The binder covered a patch of orotate phosphoribosyltransferase made largely of loops, bordered by short stretches of strand and helix. This surface mixed exposed backbone and small polar side chains with charged groups and a few hydrophobic footholds. All structures and outcomes described here were computed, and none was tested in the laboratory.

Target sequence: MPNDSLMRDLYNIGAIKFGTFTLKSGITSPIYIDLRLIISVPSLLSCIADAIWNRINSLPKDLLCGVPYTALPMATAISLKHQIPMVMRRKEKKEYGTKQAIEGLYKAGQRCLIIEDLVTSGASVFETIRPLQAEGIEVCDIAVLLDRQQGAKEKLEKEGYRLHSVLTITDLLTSLESQGVVTGEIVQNVQQFIKQNHFSIT

Starting sequence of the 83-residue minibinder: MKRPRTPEDRRLYALLELLVPFLLDSALFPDYMERRDAELIVVAMSGAFDRGEPAPPALRRNFVETVAKVARRAERRARRRAR

Predicted complex (target, then binder):
């Protein structure tokens, strides 16, 4: 199974947890995901960069752009390993200076591949696409570490973009069950939660 | 895509559709986990709508509270920009 050790490592550091979680929103979820923890494990961050690279190495890309701010470490690791320039989207619009939404060195007509850690609805990806396109940068491909399979892929593809995921929730559940990490009951609970909670509104 | 059957549920899902761009606006949710949670409210409401089910009372309350938060944050942002 590809990425079995990666998925086990994500579980072991606590980036992925199973149980009964009452989120700040009041939603009860059988799964809790916080991928920010990967920055504290350099060997894991490096493995993640390699796993993303394996999905994107043949795709056209002049530039990388990590979705701010949590995807920046992964994008930086890939940039350094493979010598691909980066640009960054400002999360907050400046009221002073140049008022530029995109930081870095770029030219109109260049193609940028976007890096994200996690997608649910895809909203943060679209927020990053728009400023890049406003500068004349072409965007076709997005790479993500984990796709929650809750609507982002369908929305992005409907708008003409391609989503390349290293992992899906289905991959995660299948692998961790086969490794004896989670029970079939846990798998069923998460699968039911995802099926019931799918983004389909325009 | 199924619509809720009761008049109240129909109004609630119409409100959801109108407010999705604001509920998913990362500028209105600067905290990482708060943004993830707001996104999950949208996803949960969408799911209930697709099944033709009434939104559970806790989800309804959380959606209304999130809408109120968004409205206040959007107004504050608009005031700063008007200056």
């Amino acid at each position: 199974m590809p990425n079995d050790s990666l998925m086990r490592d994500l579980y072991n550091i606590g980036a992925i947890k199973f149980g009964t979680f009452t989120l700040k929103s009041g939603i009860t979820s059988p799964i809790y995901i916080d991928l920010r923890l990967i920055i504290s494990v350099p060997s894991l961050l490096s493995c993640i960069a390699d796993a993303i690279w394996n999905r994107i190495n043949s795709l056209p890309k002049d530039l990388l752009c990590g979705v701010p701010y949590t995807a920046l470490p992964m994008a930086t690791a890939i940039s350094l390993k493979h010598q691909i320039p980066m640009v960054m989207r400002r999360k907050e619009k400046k009221e002073y200076g140049t008022k530029q939404a995109i930081e870095g060195l770029y030219k109109a007509g260049q193609r940028c591949l976007i890096i994200e850690d996690l997608v649910t609805s895809g909203a943060s990806v679209f927020e990053t696409i728009r400023p890049l396109q406003a500068e004349g940068i072409e965007v076709c491909d997005i790479a993500v570490l984990l796709d929650r399979q809750q609507g982002a892929k369908e929305k992005l593809e409907k708008e003409g973009y391609r989503l390349h995921s290293v992992l899906t929730i289905t991959d995660l559940l299948t692998s961790l069950e086969s490794q004896g990490v989670v029970t079939g009951e846990i798998v069923q609970n998460v699968q039911q939660f995802i099926k019931q909670n799918h983004f389909s509104i325009t | 895509m199924k619509r809720p059957r009761t008049p109240e549920d129909r109004r609630l899902y119409a409100l959801l559709e109108l407010l999705v761009p604001f509920l998913l606006d990362s500028a209105l949710f600067p905290d990482y986990m708060e943004r993830r949670d707001a996104e999950l409210i949208v996803v949960a409401m969408s799911g209930a709508f697709d099944r033709g089910e009434p939104a559970p009372p806790a989800l309804r309350r959380n959606f209304v509270e999130t809408v109120a938060k968004v409205a206040r944050r959007a107004e504050r942002r608009a005031r700063r920009r008007a200056r």

The binder's second helix made most of the contacts, reaching the target's Leu23–Ile27 stretch, the loop around Ser121 and the segment from Gln196 to Ile201. The first helix added hydrophobic contacts with target Ala123, Phe199 and Ile201. Each design was made from the running best and compared with it.

## Design 1: Asp37→Phe

The predicted effect of Asp37→Phe was negative. In the second helix, the binder's aspartate had rested against target Leu23, Lys24 and Ser25 and hydrogen-bonded to the backbone of Lys24. With phenylalanine, the binder could not be placed reliably. A large ring with no polar atoms probably suited this backbone edge poorly. The starting design remained the running best.

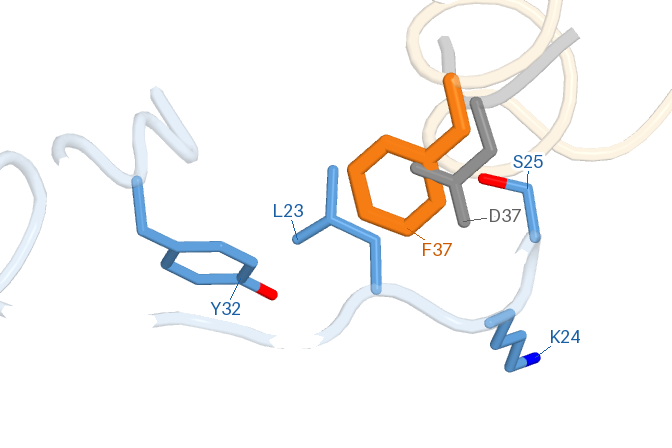
Asp37→Phe near target Leu23, Lys24, Ser25 and Tyr32, with the old side chain in gray, the new one in orange and target residues in blue. Each close-up shows one of several predicted models, with close polar atoms joined by dashes; the discussion ignores those that don't recur across predictions.

## Design 2: Arg36→Leu/Leu40→Val

Arg36→Leu/Leu40→Val had a negative predicted effect. Binder Arg36 had formed a salt bridge with target Asp117 and leaned on Leu118, while binder Leu40, a helical turn away, only grazed the target around Leu23 and Thr120. The pair removed a charge and shortened a hydrophobic side chain, and the modelled arrangement became uncertain. Either edit could have been responsible, and neither was kept.

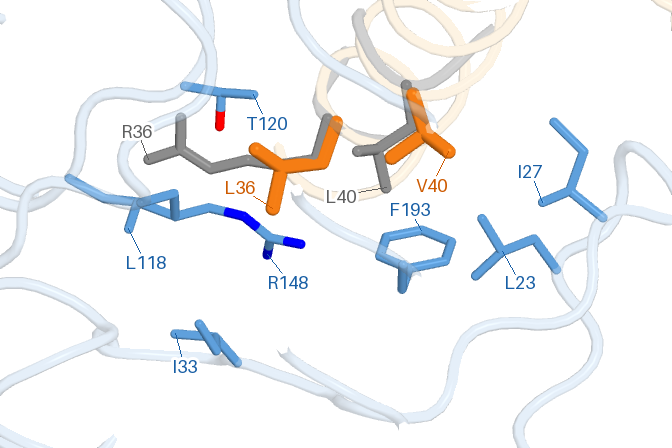
Arg36→Leu/Leu40→Val, with target residues including Leu23, Ile27, Leu118 and Thr120.

## Design 3: Pro21→Glu

For Pro21→Glu, the predicted effect was strongly positive. The proline, in the binder's first helix, had made no consistent contact, and the glutamate only brushed target Arg130. More changed elsewhere. Binder Leu40 settled against target Leu23, binder Leu59 met target Ile27, and binder Val43 gained a backbone-to-backbone hydrogen bond with target His198. Binder Asp37 lost its packing against target Lys24 and Ser25, as did binder Arg51 against target Gln196.

Proline lacks the amide hydrogen that a helix needs for its regular hydrogen bonds. Replacing it may have let the helix, and with it the whole binder, sit better, perhaps helped by attraction to target Arg130. This design became the running best.

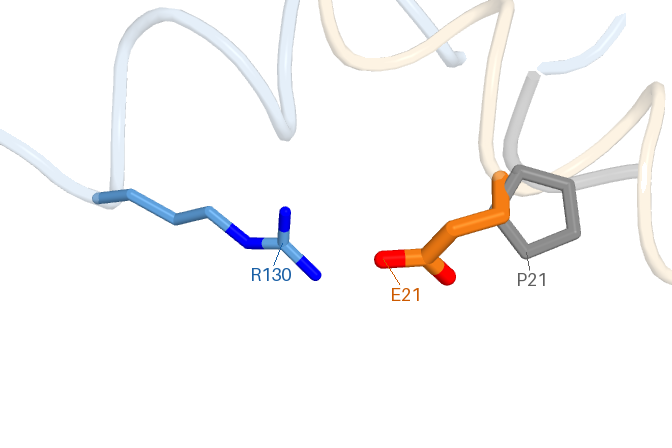
Pro21→Glu beside target Arg130.

## Design 4: Asp9→Ala/Met33→Glu

Together, Asp9→Ala/Met33→Glu gave a positive predicted effect. Binder position 9, in the first helix, had no lasting target contact before or after. In the second helix, Met33 had lain against the target's Tyr32, whereas Glu33 formed a salt bridge with the target's Arg36. Binder Ala27 and Arg81 also reached target Glu92 and Glu95 respectively, while binder Glu39 lost its packing against target Thr120.

The new charge pair was a plausible cause, but alanine favors helices and could have helped too. Both edits were carried forward, with the credit unresolved.

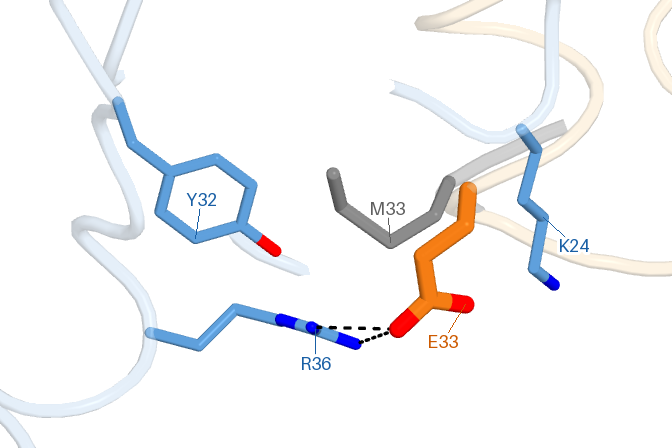
Asp9→Ala/Met33→Glu, seen at position 33 with target Lys24, Tyr32 and Arg36.

## Design 5: Arg35→Lys

Arg35→Lys was negative in its predicted effect. The binder's arginine, in the second helix, had pressed against target Ser124 and formed a salt bridge with Glu127, despite the like charge of target Arg89 nearby. Lysine kept the bridge and traded the packing for a hydrogen bond to Ser124. Elsewhere, binder Glu39 regained target Thr120 and binder Arg81 left target Glu95. Charge alone was apparently not enough, and arginine's broad, flat end may have fitted better. Arginine stayed.

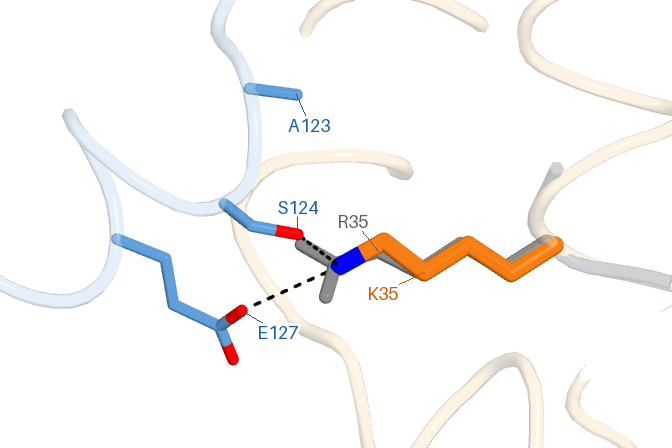
Arg35→Lys with target Ala123, Ser124 and Glu127.

## Design 6: Glu39→Thr/Ser46→Leu

A large negative effect was predicted for Glu39→Thr/Ser46→Leu. Both residues had been polar anchors on the binder's second helix. Glu39 had hydrogen-bonded to the side chain and backbone of target Ser121. Ser46 had done the same with target Ser200, while also bonding to the backbone of His198 and touching Phe199.

No dependable binding arrangement emerged for the variant. Threonine is shorter than glutamate and uncharged, and leucine's side chain cannot hydrogen-bond, so both anchors may have suffered. The pair was dropped.

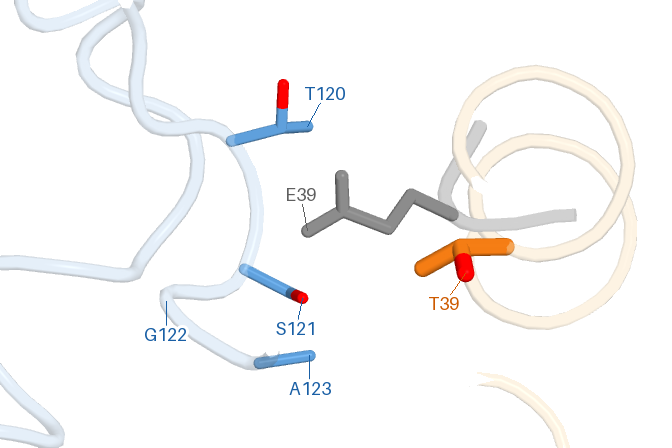
Glu39→Thr from the Glu39→Thr/Ser46→Leu variant, laid onto the earlier design's pose beside target Thr120, Ser121, Gly122 and Ala123.

## Design 7: Phe22→Leu

The predicted effect of Phe22→Leu was neutral. Neither side chain at this position in the binder's first helix made regular contact with the target, although binder Glu39 picked up target Thr120. Exchanging hydrophobic residues away from the interface seemed to matter little, and the running best was unchanged.

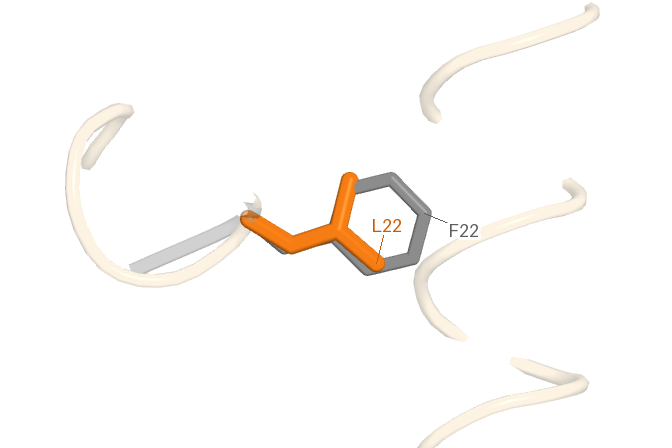
Phe22→Leu, with no target residue close enough to be drawn.

## Design 8: Glu39→Ile

With Glu39→Ile, the predicted effect was strongly negative. Isoleucine could not reproduce the binder glutamate's hydrogen bonds to target Ser121, and the binder's position became unclear. Changing position 39 was therefore enough to cause a large loss. Threonine and isoleucine both lack a carboxylate and both branch next to the backbone, which helices tend to disfavor. The Ser121 loop probably needed a longer hydrogen-bond acceptor, and glutamate was retained.

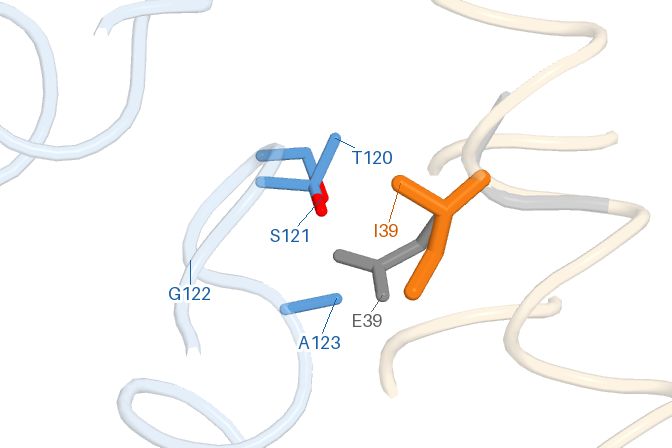
Glu39→Ile laid onto the earlier design's pose, with target Thr120, Ser121, Gly122 and Ala123.

## Design 9: Ala44→Leu

Ala44→Leu produced no appreciable predicted effect. Alanine, on the binder's second helix, had just skimmed target Ile27 and Asn197, whereas leucine nestled against Phe193 and Asn197. Binder Asp37 gained contacts with target Leu23 and Ser25, and binder Val20 with target Ile201. However, binder Leu40 and Ile41 slipped away from target Leu23 and Ser25 respectively, and binder Val43 lost its backbone bond to target His198. The gains and losses may have cancelled, and the edit was not kept.

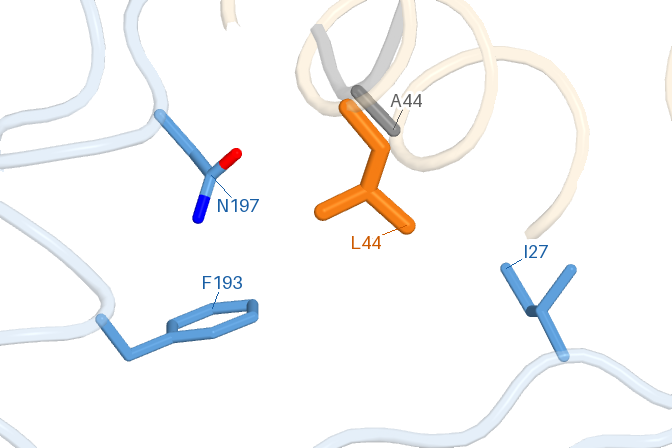
Ala44→Leu with target Ile27, Phe193 and Asn197.

## Design 10: Val43→Leu

For Val43→Leu, the predicted effect was neutral. Valine, also in the second helix, had sat against target Asn197, His198 and Phe199. Leucine preserved these contacts and the backbone bond to His198, and extended to target Thr120 and Gln150. Binder Met1 and Asp50 also gained contacts with target Ser200 and His198 respectively. The site seemed to accept either hydrophobic side chain without rewarding the extra reach, so valine stayed.

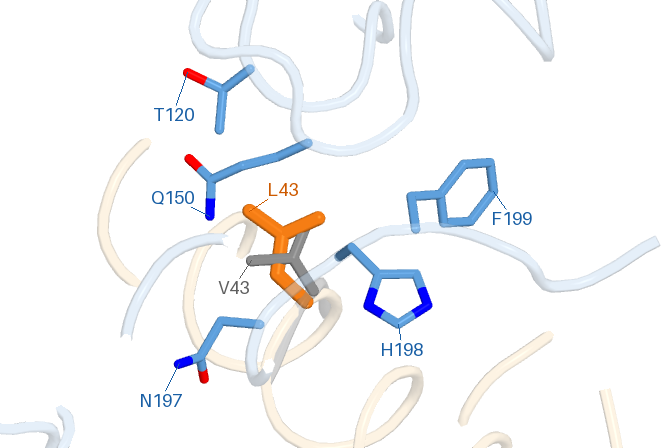
Val43→Leu among target Thr120, Gln150, Asn197, His198 and Phe199.

## Design 11: Arg35→Tyr

The predicted effect of Arg35→Tyr was negligible. The binder's tyrosine gave up the salt bridge with target Glu127 but escaped the like charge of Arg89, and it lay against Ser124 while hydrogen-bonding to that residue's backbone. Binder Leu24 gained target Phe126, and binder Glu39 shifted its packing from target Ser121 to Thr120.

Arginine and tyrosine both have flat groups and both packed against Ser124, while lysine did not. That fit may thus have mattered more than the salt bridge. The running best kept arginine.

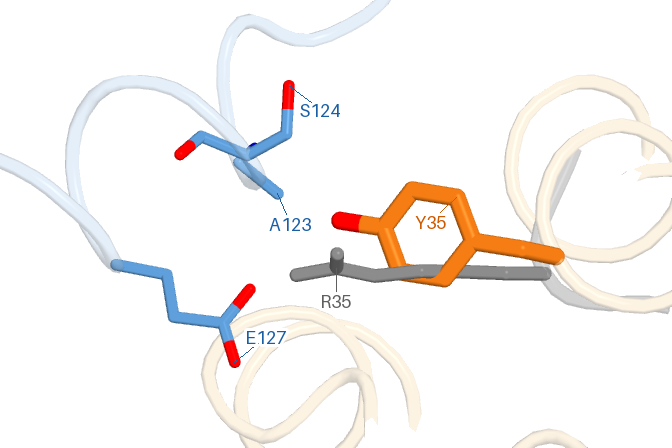
Arg35→Tyr with target Ala123, Ser124 and Glu127.

## Design 12: Ala27→Leu

Ala27→Leu had a negative predicted effect. In the loop between the binder's first two helices, alanine had touched target Glu92. Leucine reached Lys91 as well, while binder Arg81 lost target Glu95. A larger hydrophobic group may have been poorly matched to these charged neighbors, though the contacts did not establish a cause. The edit was discarded.

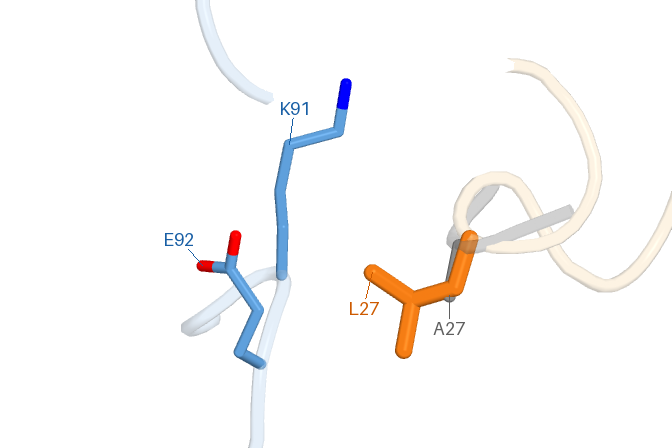
Ala27→Leu beside target Lys91 and Glu92.

## Design 13: Tyr32→Arg

The effect predicted for Tyr32→Arg was negative. The binder's tyrosine, early in the second helix, had rested on target Arg36 and Thr70. Arginine kept Thr70 and formed a salt bridge with target Asp117, but lost the contact with Arg36, and binder Ala27 parted from target Glu92. An aromatic ring can lie favorably against an arginine, whereas another positive charge tends to be repelled. That may have outweighed the new bridge. Tyrosine was retained.

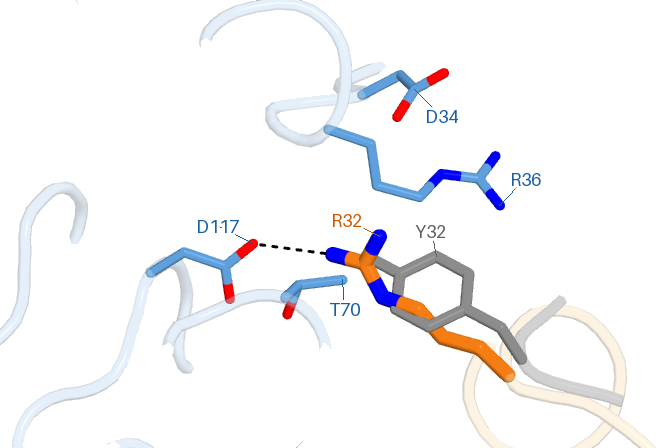
Tyr32→Arg with target Asp34, Arg36, Thr70 and Asp117.

## Design 14: Leu59→Met

Leu59→Met was neutral in its predicted effect. Leucine, in the binder's third helix, had sat against target Ile27, which methionine only grazed, and binder Glu39 again met target Thr120. Snug packing at position 59 appeared dispensable, and the edit was not carried forward.

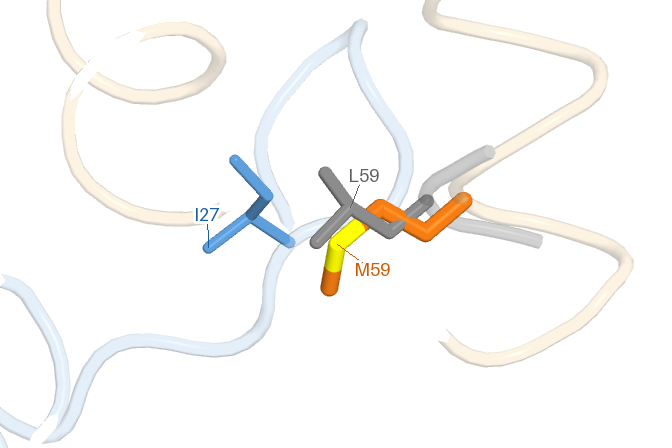
Leu59→Met beside target Ile27.

## Design 15: Val20→Ala

For Val20→Ala, the predicted effect was positive. Both side chains, in the binder's first helix, touched target Phe199. With alanine, binder Met1 reached target Ser200 and binder Tyr32 gained target Tyr69. Meanwhile, binder Val43 lost target Phe199, and the binder's Arg36 came near the like charge of the target's Arg36. These mixed changes did not clearly explain the gain. Alanine is smaller and more helix-friendly than valine, so it may have eased the fit. This design became the running best.

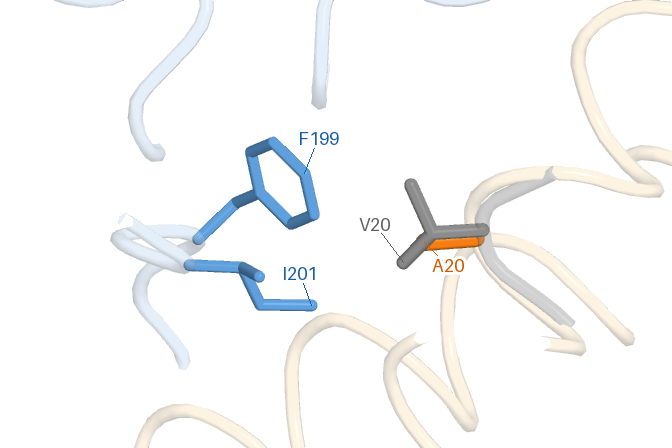
Val20→Ala with target Phe199 and Ile201.

## The final design and the target's preferences

The best design overall carried Asp9→Ala/Val20→Ala/Pro21→Glu/Met33→Glu. It was predicted to be far better than the start, and its interface was modelled with confidence.

Final sequence: MKRPRTPEARRLYALLELLAEFLLDSALFPDYEERRDAELIVVAMSGAFDRGEPAPPALRRNFVETVAKVARRAERRARRRAR

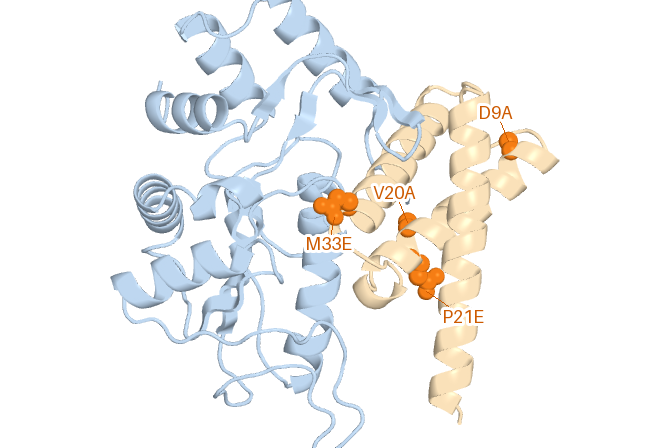
The whole final complex, with the target in pale blue, the binder in pale orange and side chains that differ from the start as orange spheres.

The predictions favored a second helix with polar anchors, most clearly binder Glu39 at target Ser121. Binder Ser46 bonded to target His198 and Ser200, and binder Glu33 paired with target Arg36, although neither position was edited alone. Binder position 32 preferred tyrosine to arginine, and position 35 accepted arginine or tyrosine against target Ser124. Hydrophobic contacts completed the interface, with valine or leucine at binder position 43 beside target Asn197 and His198, and a small alanine at position 20 against target Phe199. In the first helix, glutamate at position 21 was strongly preferred to proline.

The predictions argued against replacing binder Glu39 with a short, branched side chain, placing bulky hydrophobic groups at positions 27 or 37, using lysine at 35, or trimming Arg36 and Leu40 together. Extra contacts or salt bridges were no guarantee of improvement. The favored binder kept its hydrogen bonds to the target's loops and used residues that suited its own helices.